Target: putative prefoldin from Plasmodiidae

Target sequence: MSNLYDILGKAVINKEKKDEFQNLILKSEGFIDDVLHEKLRERQKKRDEILQDLFDMEILIENLKLFVNMKDKSEVETLTSLGCDSYVYADIINKNKIFIQLGYEFYLEMTLEEAIKFLKKKINLYEEKLSYWNKQISHVKAHIQILMRAISNLT

Starting binder sequence: MKRIIEQLKAAKAIAEANADNKEPRYAIPVLELFIFVAKIVKENGSEEEQEEAEEQLSVLNDILREYQN

Backbone model:
Amino acid sequence: MSNLYDILGKAVINKEKKDEFQNLILKSEGFIDDVLHEKLRERQKKRDEILQDLFDMEILIENLKLFVNMKDKSEVETLTSLGCDSYVYADIINKNKIFIQLGYEFYLEMTLEEAIKFLKKKINLYEEKLSYWNKQISHVKAHIQILMRAISNLT
Amino acid sequence: MKRIIEQLKAAKAIAEANADNKEPRYAIPVLELFIFVAKIVKENGSEEEQEEAEEQLSVLNDILREYQN
């Protein structure tokens, strides 16, 4: 089975046909550069935004866990045994709540444990979005590789 | 020869799948490349290859006509 180069070498190809062939190859490579690579960059940008949000949520969860564990362990028990229940307990209760951004302008007050559960659910949703965009990226990369290989086999 | 035509068919399908965006005319050079190769195969291939090339040329010319209108 011979490649197209062997066929072109055996066929009568004048200079005009050779120039046309090379021009078509250059224009097809332009499709890869101007269309497919731009699609790849757009999809990678969307994937990267999701990755940044996931990273930020994971850090926030870890910080919330440290705060919950520290509060449960030392200060409430110590202060209760010293008899400062009403004032110090109120400060600890106030530290148990945070505001979580739900969207552009929406915030919801919740306990630290509620916030951790909420963030874990949001991470699961974002991981599904990440999987979708990774698949889209893989499809475009495969298209680029297949098209580049096909053009390369012509030369 | 059959492998090369199959690879160019895959490239054609990729160009067509991506031509539905806002710039369908950017896929035309890939289609024209496949047409050029099919014509050479029609002139220099085996009888099976020539028949497949003629069938593909008919389909491609119809598609190209739609893009140029």
């Amino acid at each position: 089975m011979s490649n197209l180069y062997d066929i072109l070498g055996k066929a009568v190809i004048n200079k005009e046909k050779k120039d046309e062939f090379q021009n078509l190859i250059l224009k097809s490579e332009g499709f890869i550069d101007d269309v497919l690579h731009e699609k790849l960059r757009e999809r990678q940008k969307k994937r990267d935004e999701i990755l940044q949000d996931l990273f930020d949520m994971e850090i926030l969860i870890e910080n919330l866990k440290l705060f919950v564990n520290m509060k449960d362990k030392s200060e409430v028990e110590t202060l209760t045994s010293l008899g400062c229940d009403s004032y110090v307990y109120a400060d600890i209760i106030n530290k148990n709540k945070i505001f979580i951004q739900l969207g552009y302008e929406f915030y919801l007050e919740m306990t630290l444990e509620e916030a951790i559960k909420f963030l874990k659910k949001k991470i699961n949703l974002y991981e599904e979005k990440l999987s979708y965009w990774n698949k889209q990226i893989s499809h475009v990369k495969a298209h680029i590789q297949i098209l580049m290989r096909a053009i390369s086999n012509l030369t | 020869m059959k492998r090369i035509i199959e690879q160019l068919k895959a490239a054609k399908a990729i160009a067509e799948a991506n031509a539905d965006n806002k710039e369908p005319r950017y896929a035309i050079p890939v289609l024209e490349l496949f047409i050029f190769v099919a014509k050479i195969v029609k002139e220099n291939g085996s009888e099976e290859e020539q028949e497949e090339a003629e069938e593909q040329l008919s389909v491609l010319n119809d598609i190209l006509r739609e893009y140029q209108n």

All structures and binding effects described here were predicted from modelled interfaces, and none was measured.

## Positions 49 and 64

The first mutant changed E to Q at position 49 and L to A at position 64, and the modelled interaction got weaker. Neither residue, both in the binder's third helix, had touched the target consistently, so the contacts did not explain why the mutant could not be placed reliably.

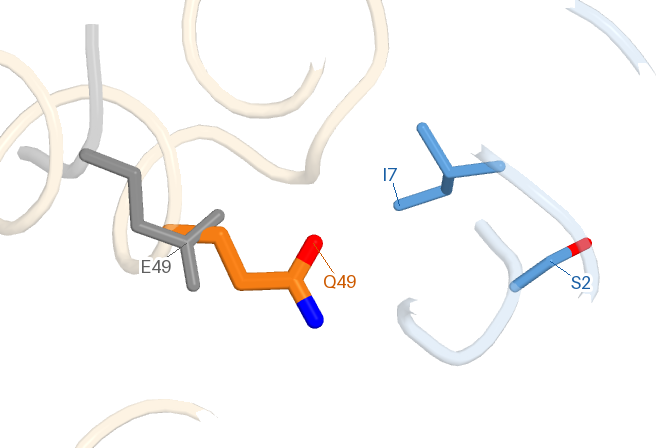
E to Q at position 49 near target S2 and I7, with the old side chain gray, the new one orange and target residues blue. Only one of the repeated predictions is pictured each time, with dashes for its possible hydrogen bonds; the description keeps to bonds found in a majority of the models.

## Positions 36 and 40

Substituting F to Y at position 36 and I to D at position 40 was disfavored by the calculation, which found no dependable binding mode. In the binder's second helix, F36 had lain against target K17, E20, F21 and L24, and I40 against L8. Added polarity may have suited these largely hydrophobic contacts poorly.

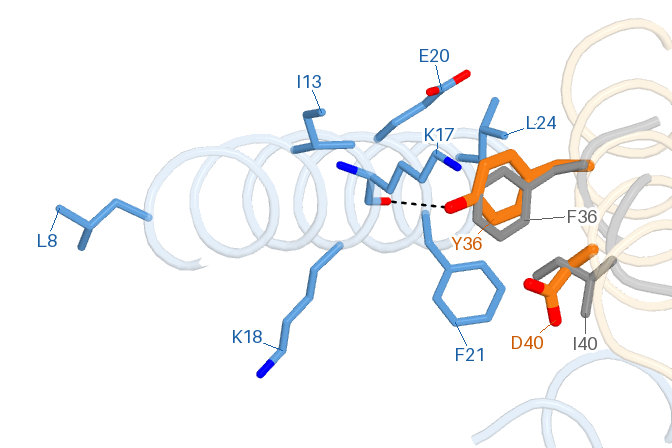
F to Y at position 36 and I to D at position 40, with target L8, E20, F21 and L24.

## Positions 33 and 36

With L to R at position 33 and F to P at position 36, the mutant was expected to be a weaker binder, and its placement was uncertain. Binder L33 had nestled among target F21, L24, I25 and L154. Burying a charge there could be costly, as could putting proline in a helix.

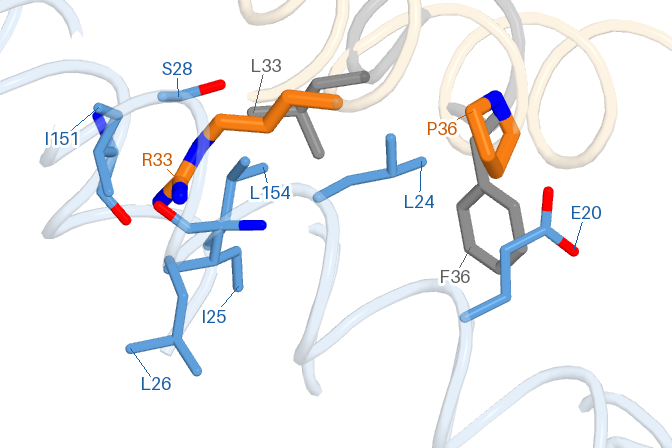
L to R at position 33 and P in place of F36, overlaid on the earlier pose near target L24, I25 and L154.

## Positions 49 and 65

Pairing E to Q at position 49 with R to K at position 65 strengthened the modelled interaction, and both were carried forward. Q49 donated a hydrogen bond to the backbone of target S2, while K65 made no lasting contact. The binder also shifted: its E6 reached target R149 and N153 and its A13 met H143, while I4 left target L4 and I14 left H143 and I146. Neither substitution could be credited alone.

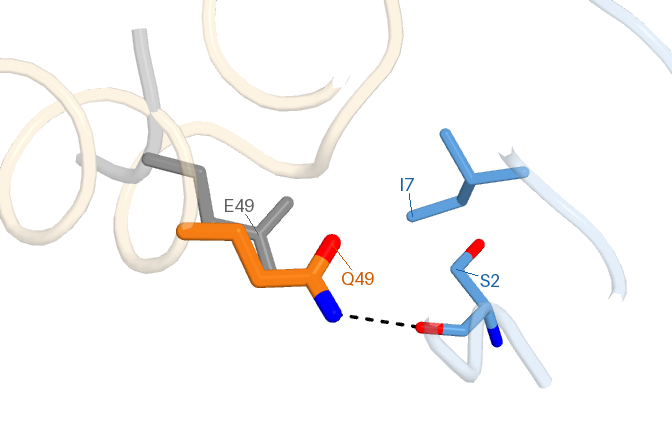
E to Q at position 49, beside target S2 and I7.

## Position 68

The calculation disfavored Q to V at position 68. Neither side chain engaged the target steadily from this loop at the binder's end, leaving the result unexplained.

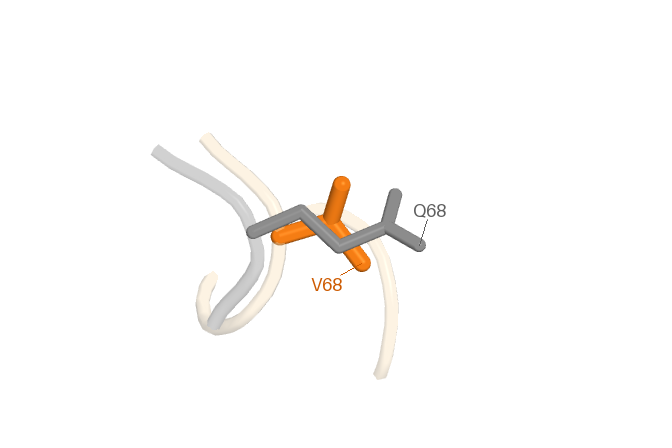
Q to V at position 68, with no target residue close enough to draw.

## Positions 6 and 36

Changing E to M at position 6 and F to L at position 36 gave a weaker predicted binder with no trustworthy orientation. Methionine could not reproduce binder E6's hydrogen bond to target N153, and leucine may have covered target F21 and L24 less fully than the aromatic ring.

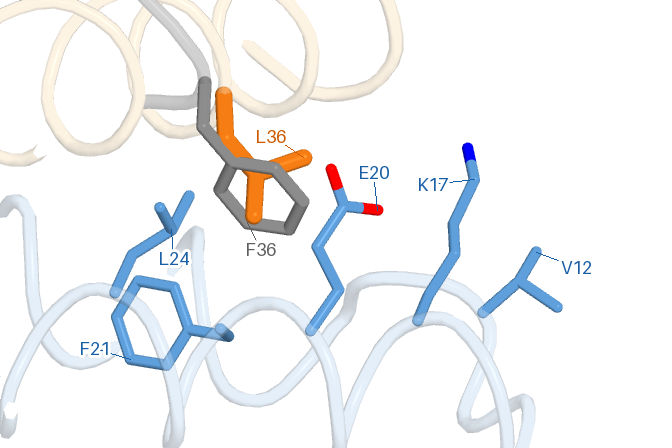
F to L at position 36, with target V12, K17, E20, F21 and L24.

## Position 26

After Y to M at position 26, the modelled interaction got weaker. Binder Y26, in the second helix, had rested on target F31 and V35. The mutant's position was unresolved, so it was unclear what methionine did there.

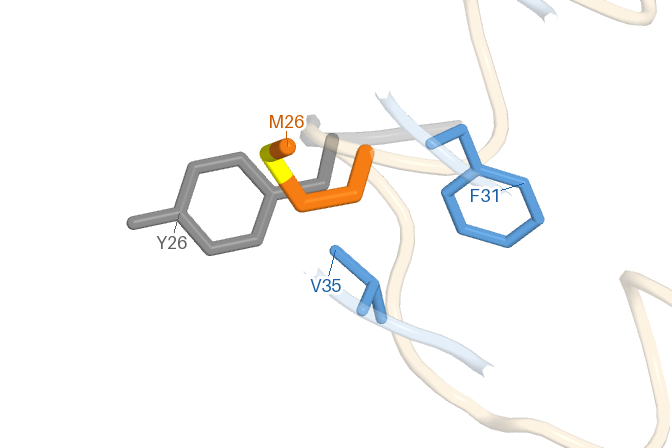
Y to M at position 26, beside target F31 and V35.

## Positions 26 and 33

Y to W at position 26 together with L to I at position 33 was strongly disfavored, and no reliable complex emerged. Both sites remained hydrophobic, suggesting a problem of shape: either the larger ring beside target F31 and V35, or isoleucine's branching near L24 and I25.

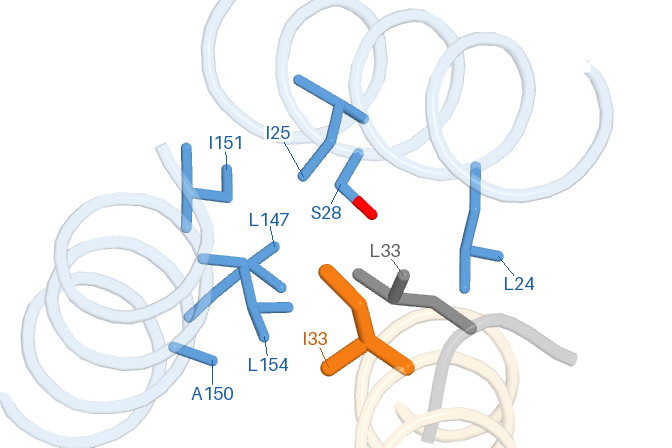
L to I at position 33, with target L24, I25, S28 and L154.

## Positions 7 and 46

The mutant with Q to E at position 7 and S to G at position 46 was expected to be a much weaker binder. It could not be docked convincingly, although Q7, in the first helix, had only grazed target L4, and S46 had no stable target contact. A charge near that leucine, or a looser binder loop, might have been responsible.

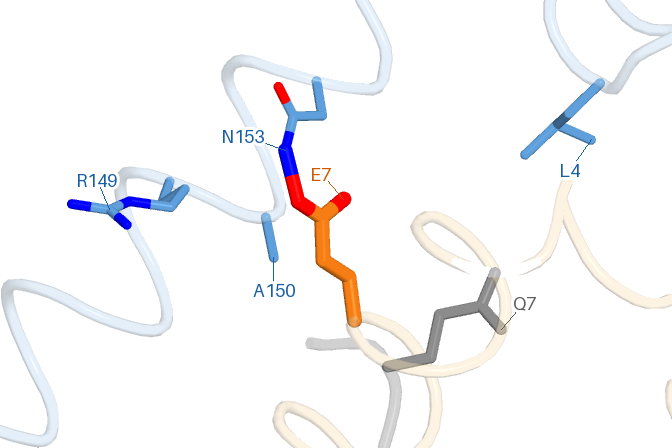
Q to E at position 7, with target L4, R149, A150 and N153.

## Positions 7 and 14

Q to Y at position 7 and I to T at position 14 weakened the modelled interaction. Y7 reached target A150 and L154, and T14 touched I146 as well as L147, which I14 had contacted. Binder I4 regained target L4, but E6 lost R149 and N153, and A13 lost H143. These losses, or threonine's polarity on a nonpolar surface, may have outweighed the gains.

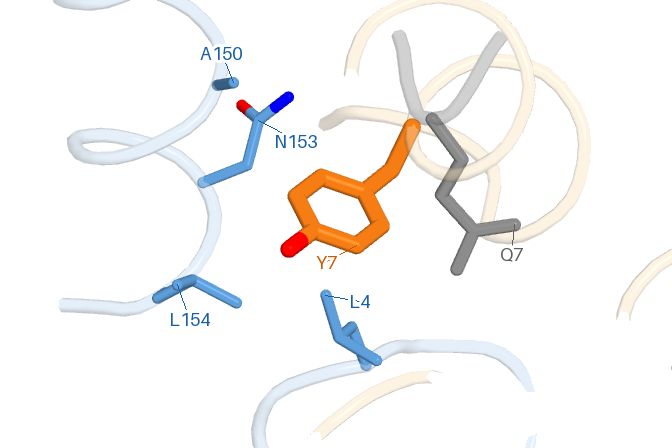
Q to Y at position 7 near target L4, A150, N153 and L154, with the old binder overlaid on the new pose.

## Positions 9 and 26

The calculation favored K to R at position 9 combined with Y to E at position 26, and both entered the best design so far. R9, like the lysine, merely brushed target I146. E26 kept the contact with target V35 but not F31, and binder I40 gained A11. These modest changes did not clearly explain the improvement.

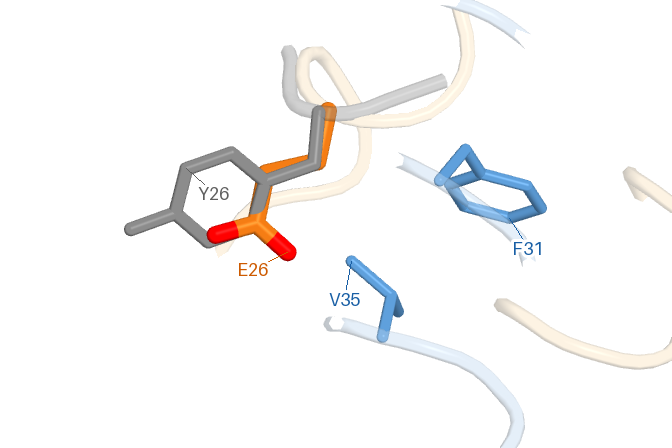
Y to E at position 26, beside target F31 and V35.

## Position 7

Q to W at position 7 produced a stronger predicted binder and was retained. Where glutamine had skimmed target L4 and L154, tryptophan packed against both and against A150, and hydrogen-bonded to the A150 backbone. The indole apparently suited this site by combining a broad nonpolar face with an NH donor. Binder I4 also gained target N3 and L4, while F34 lost A150.

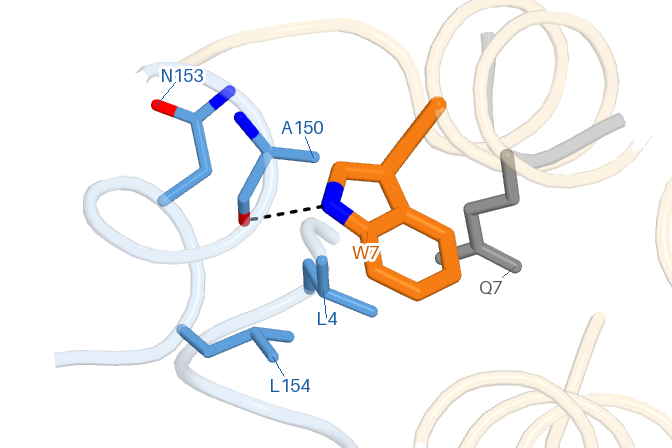
Q to W at position 7, with target L4, A150, N153 and L154.

## Positions 26 and 68

Combining E to Y at position 26 with Q to V at position 68 was disfavored by the calculation. Y26 touched target F31 and V35, as E26 by then did too, and V68 had no steady partner. Binder N18 gained a hydrogen bond to target H143 and E23 a salt bridge to K39, while A17 lost H143. The contacts offered no clear cause.

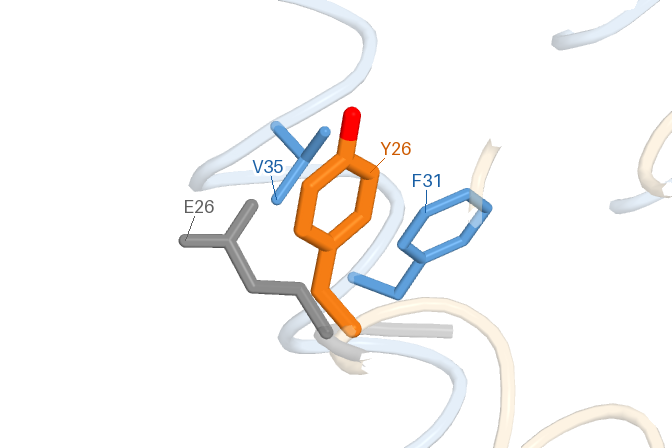
E to Y at position 26, beside target F31 and V35.

## Positions 26 and 56

With E to Y at position 26 and Q to M at position 56, the modelled interaction got weaker. Tyrosine added no new partner, and M56, in the third helix, had no persistent target contact. Binder N18 bonded to target H143, but A17 lost that residue and W7 lost its packing on A150, which may have mattered more.

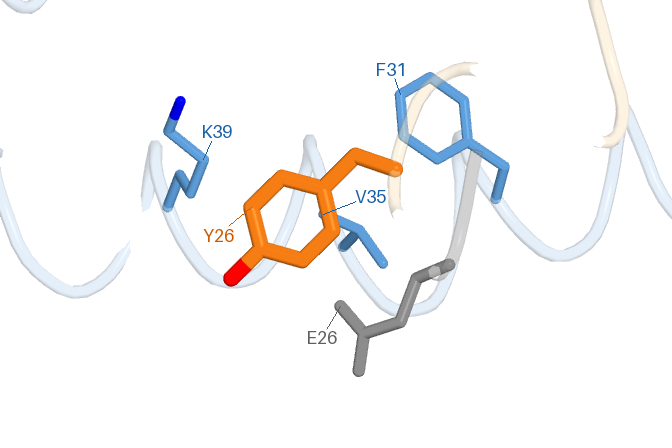
E to Y at position 26, with target F31, V35 and K39.

## Positions 30 and 36

V to F at position 30 and F to N at position 36 gave what was expected to be a far weaker binder, without a well-defined pose. Binder V30 had fitted against target S28, F31 and L147, where a ring might not find room. Asparagine also removed the aromatic surface that had covered target V12, E20, F21 and L24.

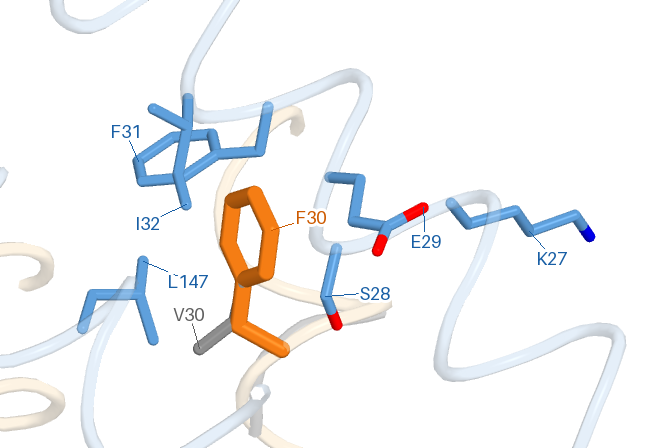
V to F at position 30, overlaid on the earlier pose near target S28, F31 and L147.

## Positions 56 and 68

Together, Q to M at position 56 and Q to V at position 68 were favored by the calculation and carried forward. Neither site contacted the target steadily, so the effect was presumably indirect, and V68 alone had earlier been disfavored. Binder N18 hydrogen-bonded to target H143, and E23 packed on F31 and formed a salt bridge with K39, while A17 lost H143 and E26 lost F31.

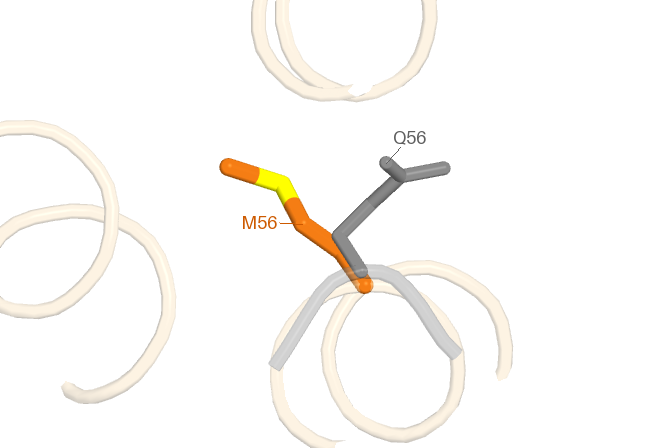
Q to M at position 56, with no target residue close enough to draw.

## Position 26

On its own, E to Y at position 26 made the modelled interaction much weaker. The ring reached target F31 as well as V35, but binder E23 lost F31, P24 lost V35 and W7 lost N153. In this background, tyrosine may have displaced the neighboring binder loop. Here the preference for glutamate was isolated from other substitutions.

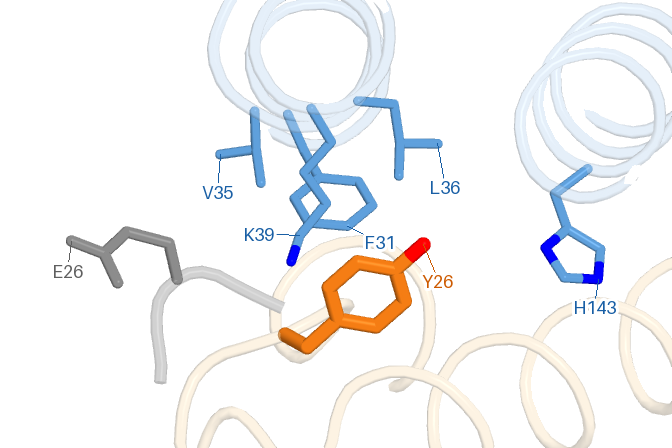
E to Y at position 26 near target F31, V35 and K39, with the old binder overlaid on the new pose.

## Position 27

The calculation strongly disfavored A to R at position 27, and could not settle on a binding mode. Binder A27 had sat against target F31, probably leaving too little space for a long, charged side chain.

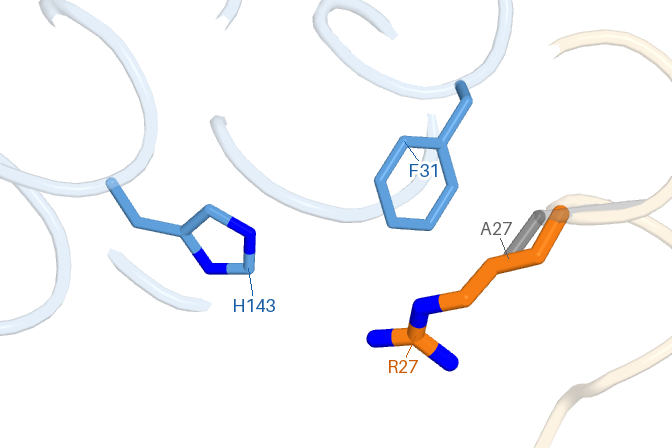
A to R at position 27, overlaid on the earlier pose near target F31 and H143.

## Positions 7 and 26

W to E at position 7 with E to Y at position 26 was expected to yield a much weaker binder, whose placement was in doubt. Glutamate could replace neither W7's packing on target L4, A150, N153 and L154 nor its hydrogen bond to the A150 backbone. However, Y26 alone had already incurred a large predicted penalty, so their shares could not be separated.

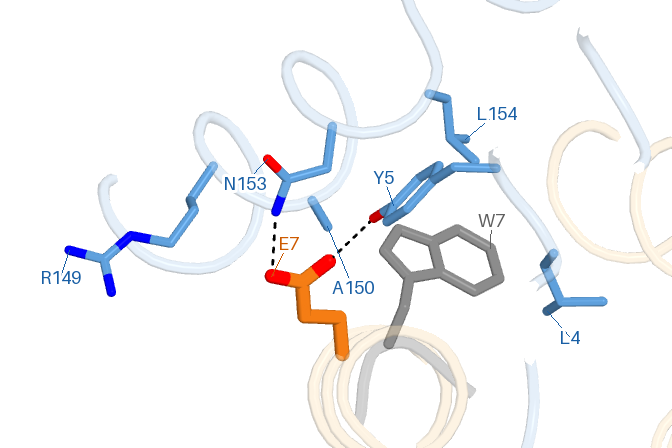
W to E at position 7, with target L4, R149, A150, N153 and L154.

## The final design and the target's preferences

The best design overall was the mutant that introduced M56 and V68, and it also carried W7, R9, E26, Q49 and K65. It had a confidently modelled interface and was expected to be a far stronger binder than the starting design.

Final binder sequence: MKRIIEWLRAAKAIAEANADNKEPREAIPVLELFIFVAKIVKENGSEEQQEEAEEMLSVLNDILKEYVN

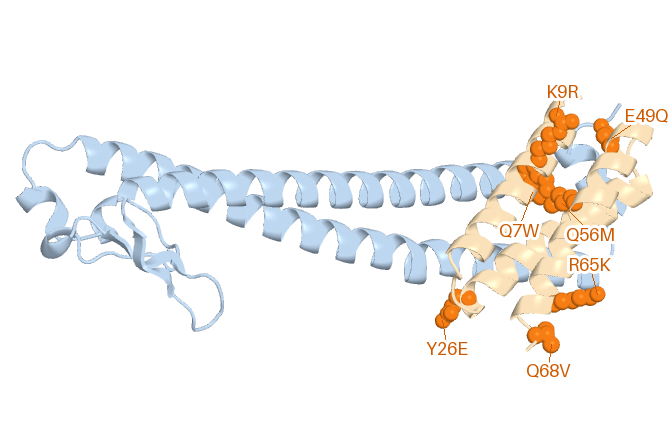
The final complex, with the target pale blue, the binder pale orange and side chains differing from the start as orange spheres.

The predictions favored a mainly hydrophobic face on the binder's first two helices. Tryptophan at position 7 packed between target L4, A150 and L154 while donating a backbone hydrogen bond. Binder L33 and F36 covered target F21 and L24, V37 and I40 met L8, and I14 lay on I146 and L147. Near target F31, the calculations favored small residues, A27 and V30, and glutamate over tyrosine at position 26. Binder N18 and E23 supplied polar links to target H143 and K39, and the backbone at P29 and V30 bonded to S28.

The predictions argued against bulk at positions 27 and 30, charge at 7, 33 and 40, and replacing F36, although most of this evidence came from paired substitutions. They also favored judging the interface as a whole, since a side chain that gained a contact could cost its neighbors theirs.